# Side-chain requirements for a minibinder against a NifU-family protein

A binding site that mixes nonpolar and charged groups poses a chemical problem: a partner must shield the former from water while compensating the latter for the water they lose. The site considered here, formed by helices and adjoining loops, belonged to a NifU-family SUF system FeS assembly protein from Verrucomicrobiota.

The target sequence, possibly a single domain of that protein, was: MSDPLHELYQDIILDHNKRPRHYGRLEGHSLHAEGYNPLCGDKIQVYVKLNQGTLEAVQFEAAACAICKASASMMTEALNGQGLESAEAIAQRVEALLTTDLEVDFEVEGSIAALAGVRKFPARIKCATLPWRTYQAALQGDSRVEAD

The starting binder, a two-helix design of 70 residues, was: SEEEEELYEEAWELFFDFLDANQEILEALNAAAAAAFDDDDDDGDADAAFDRAYREFRRFLRRFFRRRRR

Here is the predicted structure of the unmutated complex.
Amino acid sequence: MSDPLHELYQDIILDHNKRPRHYGRLEGHSLHAEGYNPLCGDKIQVYVKLNQGTLEAVQFEAAACAICKASASMMTEALNGQGLESAEAIAQRVEALLTTDLEVDFEVEGSIAALAGVRKFPARIKCATLPWRTYQAALQGDSRVEAD
Amino acid sequence: SEEEEELYEEAWELFFDFLDANQEILEALNAAAAAAFDDDDDDGDADAAFDRAYREFRRFLRRFFRRRRR
């Protein structure tokens, strides 16, 4: 029998691929960026609508691998409705989750905890971080970012 | 353990392979989601086929772990 936690994480990733949250172009967006991973060809668009420091809407479109799409879906789910400081704190925590051996607590992180499953796969880590870096680029006024 | 970690890594790679192999079905479901207010009545066959494929994948993984944990 596989570890129930790994199975749960895989089920969550699958769900976000089947039913991505906040998917599509956002009419009337105030900020936008394109993220691109030259190694695998992943391409994502992130659209942001700000209203007085609150993320009124965050949406995405992607022609990308399943990990990038699931991560983007989780991102829009987590960021919608947040203030900019809270959103930045969330983005920094996700970066730490993906790039370190940080203890992951599903009750704290929710669906984002499932991304910890990619930690041992360097190419997939770049797929998972690309949506978040694209969001940050949009907020900084950059129209494009590449995975590093 | 190191051996146990390698088993989980292999299982995750197989999961990534499953997702990659089913990209066309997932893209069709994503297009339906992008419609925002669409009824999802007519995507039932694709959804059911994908769920069946995933259940078979889960059965495969359980056998994979049984063979490797002995």

All structures and binding effects described here, however plausible, were computed rather than measured. At each step, a script introduced mutations into the parent sequence, meaning the best design up to that point. Mutations always refer to the binder.

## 1. p.Arg58Tyr

Predicted affinity after p.Arg58Tyr stood below that of the parent sequence. On the binder's second helix, arginine had formed a salt bridge with target Glu7 and a hydrogen bond with target Gln10. Tyrosine still lay against Glu7 and bonded to its backbone, but this probably did not repay the lost polar pairings. Arginine was retained.

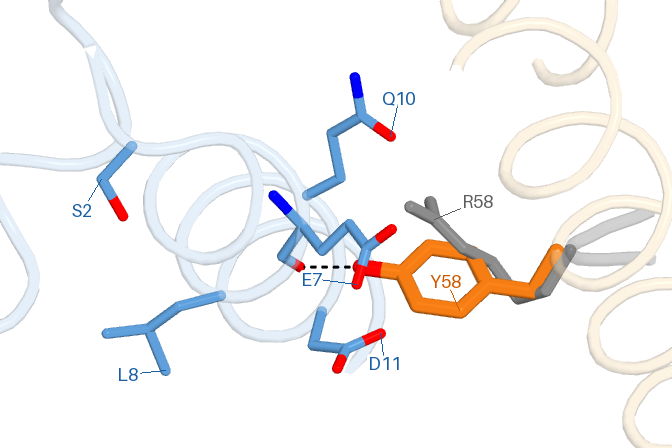
The p.Arg58Tyr site, with the old side chain in gray, the new one in orange, and target residues including Glu7 and Gln10 in blue. Each close-up shows one of several predicted models, with close polar atoms joined by dashes; the discussion ignores those that don't recur across predictions.

## 2. p.Arg69Ser

The p.Arg69Ser variant seemed, in prediction, to bind about as strongly as the parent sequence. Neither side chain, near the end of the second helix, engaged the target consistently, which may explain the indifference. The mutation was not kept.

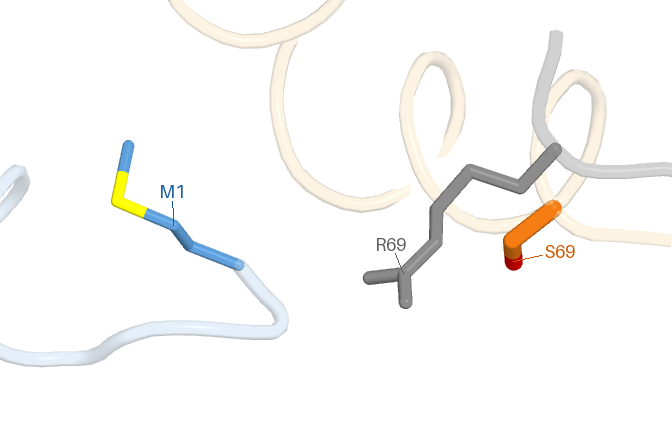
The p.Arg69Ser site with target Met1.

## 3. p.Phe15Met, p.Leu19Tyr and p.Asp20Gln

The variant combining p.Phe15Met, p.Leu19Tyr and p.Asp20Gln looked, as modelled, like a far worse binder than the parent sequence and was discarded. Along the first helix, Phe15 had covered target Gln10 and Ile13, Leu19 had met target Ala66, and Asp20 had paired with target Arg124. The variant could not be placed reliably, so altered packing and the missing charge remained inseparable possible causes.

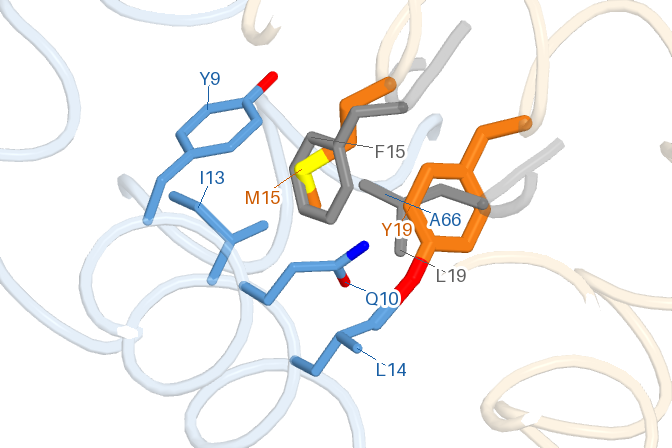
The p.Phe15Met and p.Leu19Tyr sites with target Gln10, Ile13 and Ala66.

## 4. p.Glu27Lys

With p.Glu27Lys in place, the binder was predicted to match the parent sequence. This first-helix glutamate had only grazed target Lys69, and lysine found no lasting partner, suggesting that the position was peripheral enough to tolerate charge reversal. Glutamate stayed.

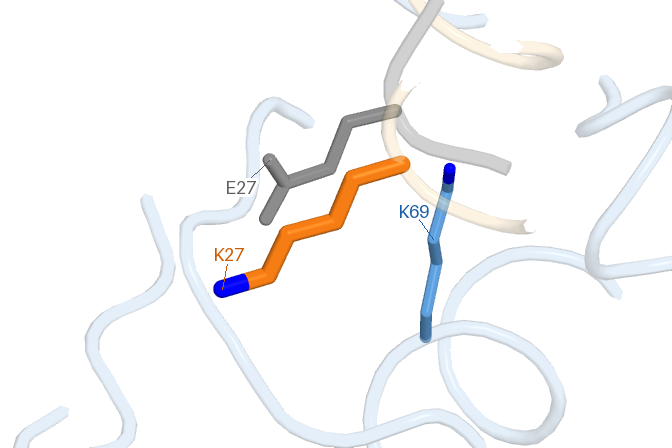
The p.Glu27Lys site with target Lys69.

## 5. p.Phe15Asp, p.Ala34Leu and p.Tyr54Trp

Against the target, the variant with p.Phe15Asp, p.Ala34Leu and p.Tyr54Trp performed far worse in prediction than the parent sequence and was dropped. Binder Ala34 had touched target Tyr23, while Tyr54, on the second helix, had hydrogen-bonded to target Asp11 and rested on target Leu14. Replacing the Phe15 ring with a carboxylate beside nonpolar target Ile13 was plausibly costly, but no dependable complex emerged to distinguish the mutations.

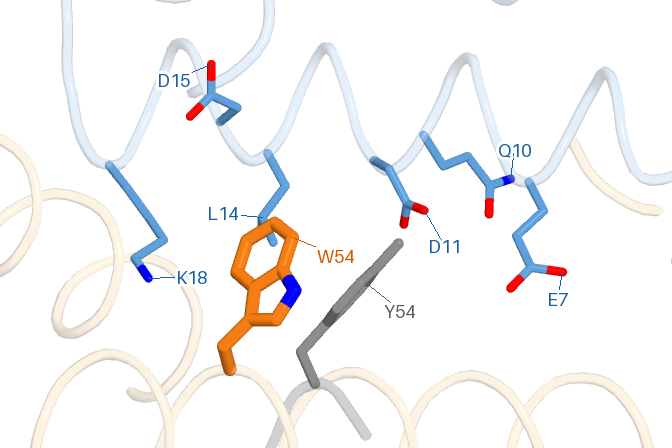
The p.Tyr54Trp site, overlaid on the earlier design's pose, with target Asp11 and Leu14.

## 6. p.Glu5Gln, p.Phe15Asp and p.Tyr54Met

Binding after p.Glu5Gln, p.Phe15Asp and p.Tyr54Met was predicted to be greatly reduced, and the parent sequence stood. Binder Glu5 had merely brushed target Lys120, whereas the other mutations removed interfacial aromatic rings and the hydroxyl suited to target Asp11. Those losses seemed the likelier causes, although the variant's binding geometry was unresolved.

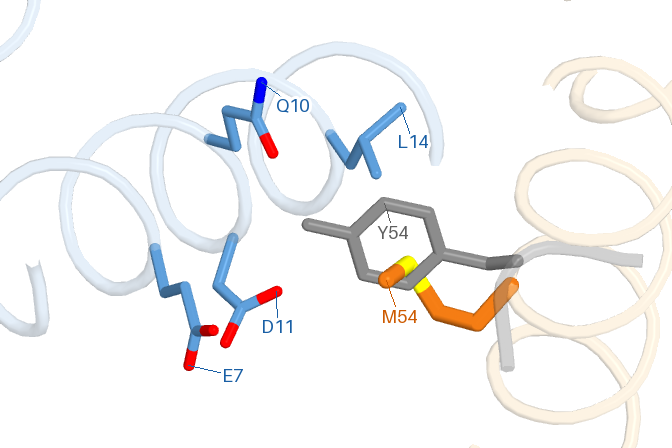
The p.Tyr54Met site with target Asp11 and Leu14.

## 7. p.Phe16Gly, p.Asp51Tyr and p.Arg69Met

Computed affinity after p.Phe16Gly, p.Asp51Tyr and p.Arg69Met stood far below that of the parent sequence. Binder Phe16 had nestled among target Ile67, Val118, Phe121 and Arg124, and binder Asp51 had formed a salt bridge with target Lys18. Glycine would vacate that patch and could destabilize the first helix, while tyrosine would remove a complementary charge. No credible arrangement was obtained to test either explanation, and the variant was set aside.

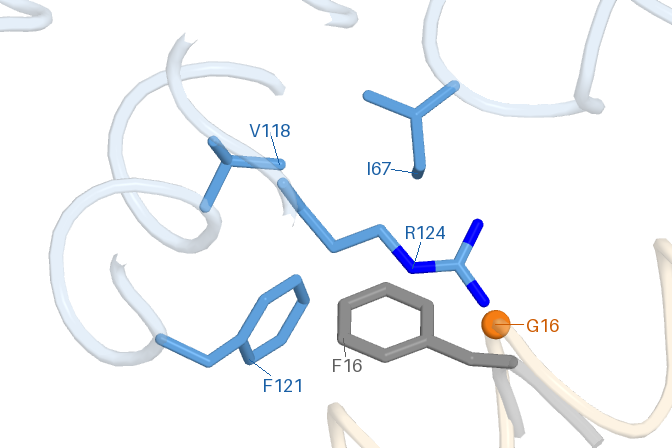
The p.Phe16Gly site with target Ile67, Val118, Phe121 and Arg124.

## 8. p.Phe15Leu, p.Ala34Val and p.Phe65Trp

The variant carrying p.Phe15Leu, p.Ala34Val and p.Phe65Trp seemed, by computation, to bind less strongly than the parent sequence and was not adopted. Leucine still met target Gln10 and Ile13, and valine still met target Tyr23. Tryptophan had no stable partner, where phenylalanine had skimmed target Met1. These largely preserved contacts did not explain the decline.

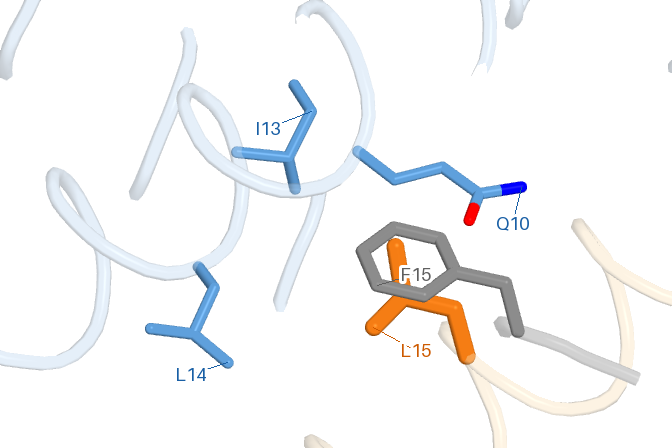
The p.Phe15Leu site with target Gln10, Ile13 and Leu14.

## 9. p.Glu13Tyr

The p.Glu13Tyr variant looked like a worse predicted binder than the parent sequence. On the first helix, tyrosine leaned against target Phe121, which glutamate had scarcely reached, while binder Ala34 parted from target Tyr23. Pairing aromatic rings is often favorable, but the added bulk may have been awkward here. The mutation was rejected.

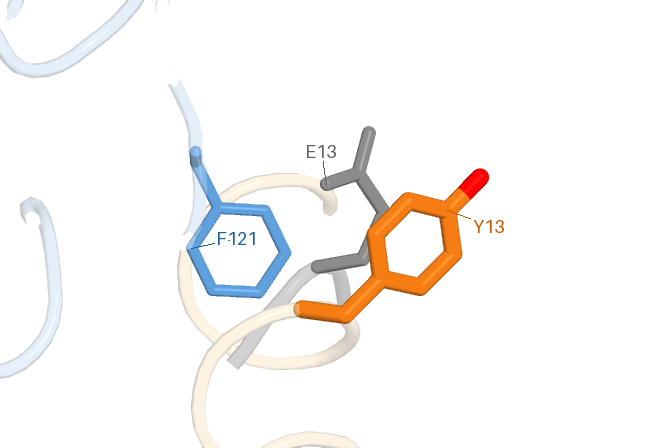
The p.Glu13Tyr site with target Phe121.

## 10. p.Glu13Ser

With p.Glu13Ser in place, the binder was expected to match the parent sequence, which was retained. Serine also contacted target Phe121, and binder Arg58 lost its salt bridge with target Glu7. Binder Ala34 again left target Tyr23, so that separation alone was unlikely to explain the tyrosine result.

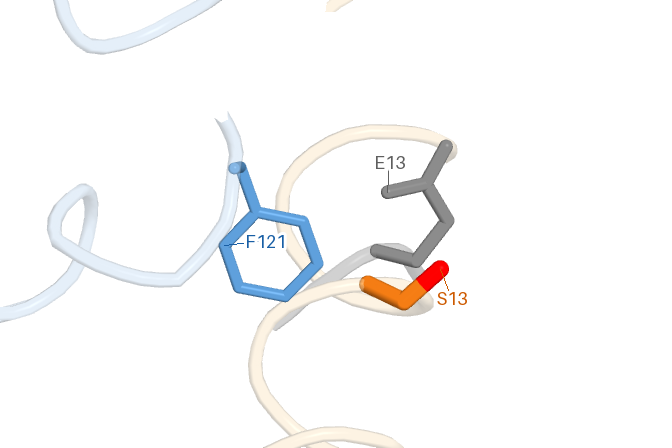
The p.Glu13Ser site with target Phe121.

## 11. p.Leu19Asn, p.Leu26Lys and p.Phe65Trp

Against the target, the variant with p.Leu19Asn, p.Leu26Lys and p.Phe65Trp was predicted to perform far worse than the parent sequence and was abandoned. Binder Leu19 had covered target Ala66, and binder Leu26 had lain along target Asn17 and Lys18, whereas position 65 had been marginal. Polar replacements may have spoiled the packing, with lysine also repelling Lys18, but no trustworthy placement was available to confirm this.

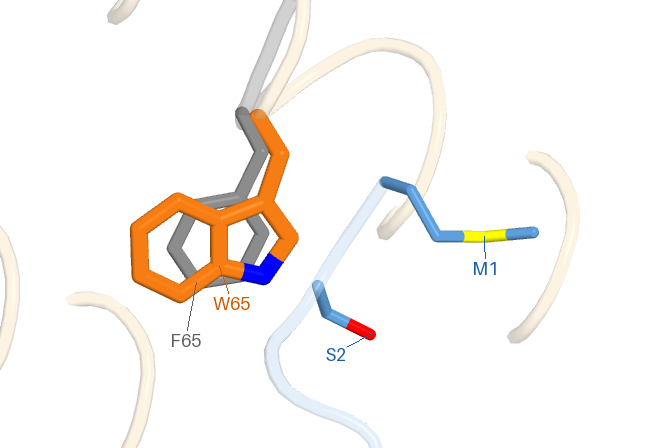
The p.Phe65Trp site, overlaid on the earlier design's pose, with target Met1 and Ser2.

## 12. p.Ala11Val

Binding after p.Ala11Val was predicted to improve, and this variant became the parent sequence. Alanine, on the first helix, had hardly reached target Gln10, whereas valine settled against target Leu5 and His6. Binder Tyr8 and Arg58 gained hydrogen bonds to the target backbone at Ala116 and Leu5, respectively, and binder Phe65 met target Pro4. The larger nonpolar group apparently improved the fit near the target's amino terminus, outweighing the loss of the salt bridge to target Glu7 and the contact with target Tyr23.

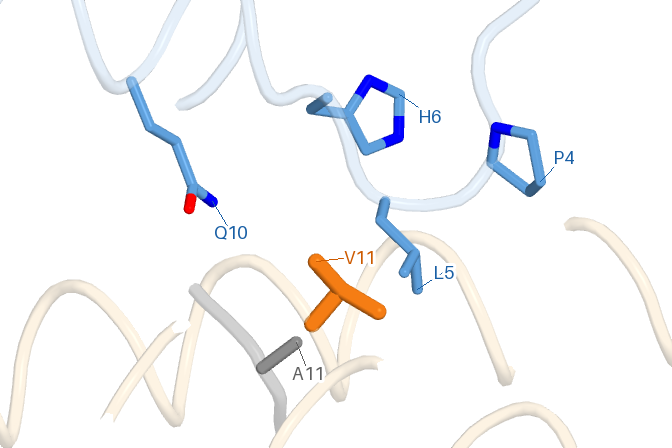
The p.Ala11Val site with target Pro4, Leu5, His6 and Gln10.

## 13. p.Asn30Ala, p.Ala33Arg and p.Phe65Lys

Modelled affinity after p.Asn30Ala, p.Ala33Arg and p.Phe65Lys stood above that of the parent sequence, and all three were carried forward. Binder Ala30 rested on target Pro20, which asparagine had only brushed in the parent. Arg33, replacing an unengaged alanine, lay against target Arg19 despite their like charges. Lys65 exchanged phenylalanine's packing against target Pro4 and Leu5 for a salt bridge with target Asp3.

Elsewhere, binder Glu5 paired with target Lys120, and binder Val11 lost contact with target Leu5. The new charge pairs may have helped, but no single mutation could be credited.

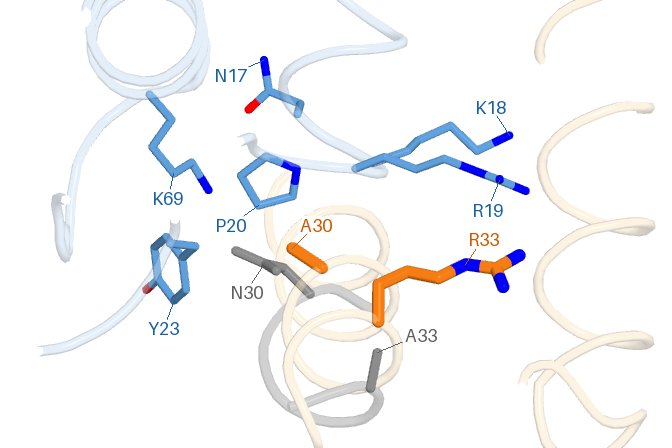
The p.Asn30Ala and p.Ala33Arg sites with target Asn17, Arg19 and Pro20.

## 14. p.Phe15His, p.Phe50Glu and p.Arg58Tyr

The variant bearing p.Phe15His, p.Phe50Glu and p.Arg58Tyr seemed, in prediction, to bind far less strongly than the parent sequence and was discarded. Histidine made the ring facing target Ile13 more polar, glutamate replaced a second-helix ring that had covered target Leu14 and Lys18, and tyrosine removed the charge that was again paired with target Glu7. Each could have contributed, but the complex was too uncertain to interpret.

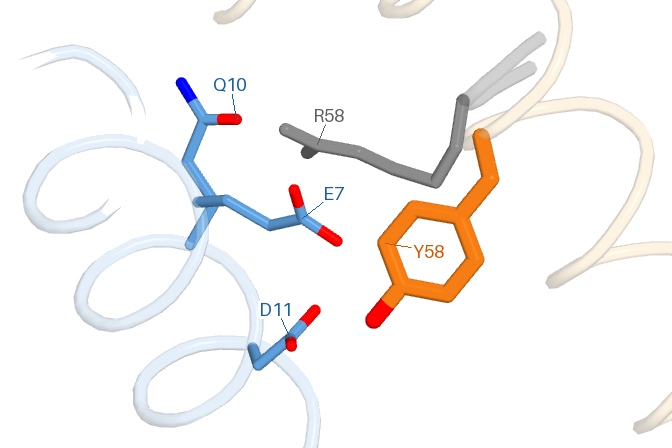
The p.Arg58Tyr site, overlaid on the earlier design's pose, with target Glu7, Gln10 and Asp11.

## 15. p.Glu9Met

The p.Glu9Met variant looked, as modelled, like neither a better nor a worse binder than the parent sequence. From the first helix, both side chains lay against target Lys120 and Phe121, suggesting that a flexible chain of similar length sufficed. Glutamate was kept.

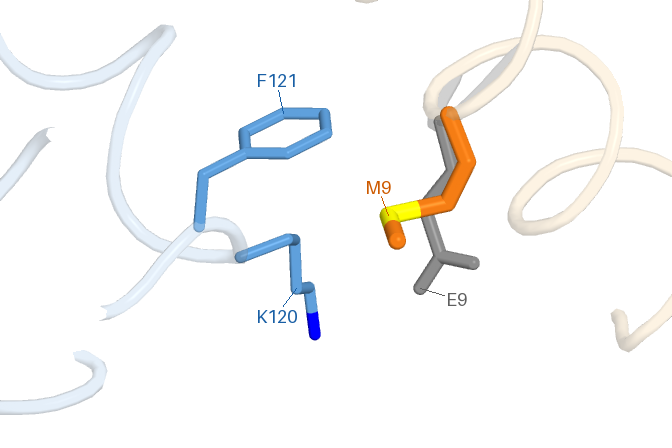
The p.Glu9Met site with target Lys120 and Phe121.

## 16. p.Tyr8Gln

With p.Tyr8Gln in place, the binder was predicted to outperform the parent sequence, and the mutation was adopted. Early in the first helix, tyrosine had contacted target His6, Gly117 and Lys120 and bonded to the backbone of target Ala116. Glutamine kept the His6 contact and hydrogen-bonded to target Asp3, while binder Glu9 gained a salt bridge with Lys120. The slimmer side chain may have made room for these polar pairings, although binder Glu4 now approached the like-charged Asp3.

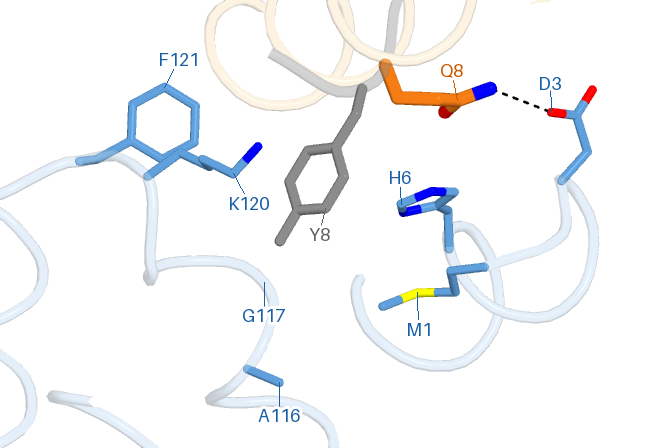
The p.Tyr8Gln site with target Asp3, His6, Ala116 and Lys120.

## The resulting design and the target's preferences

The best design combined p.Tyr8Gln, p.Ala11Val, p.Asn30Ala, p.Ala33Arg and p.Phe65Lys. It was predicted to bind far better than the starting binder, through a confidently modelled interface.

Its sequence was: SEEEEELQEEVWELFFDFLDANQEILEALAAARAAAFDDDDDDGDADAAFDRAYREFRRFLRRFKRRRRR

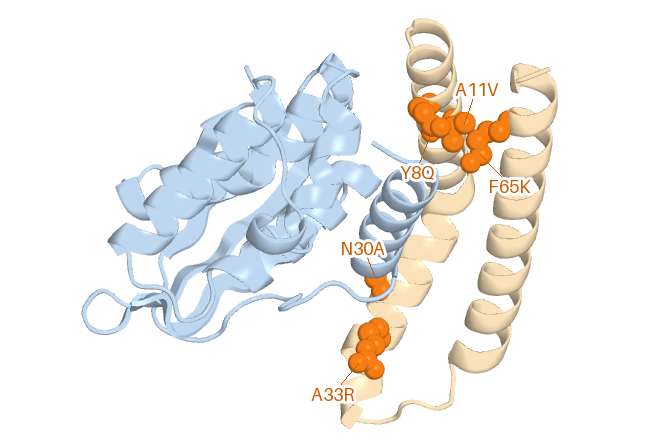
The whole final complex, with the target in pale blue, the binder in pale orange and the side chains that differ from the start as orange spheres.

The predictions favored an aromatic center on the binder's first helix: Trp12 against target His6, Tyr9, Ile13 and Phe121, Phe15 over target Gln10 and Ile13, and Phe16 against target Ile67, Val118 and Phe121. Binder Leu19 and Leu26 extended this surface, and binder Phe50 and Tyr54 covered target Leu14. Support for each was indirect, since Trp12 was never mutated and the others changed only in combinations.

Around that center, the favored design offered complementary charges: Asp20 for target Arg124, Asp47 and Asp51 for target Lys18, Arg58 for target Glu7, and Lys65 and Arg69 for target Asp3. Single mutations supported glutamine over tyrosine at binder position 8 and valine over alanine at 11, although valine's new contacts did not persist. Positions 9, 27 and 69 tolerated the replacements tested singly.

The predictions argued against tyrosine at binder positions 13 and 58, and most strongly against combinations that replaced the central nonpolar side chains with polar groups, charges or glycine.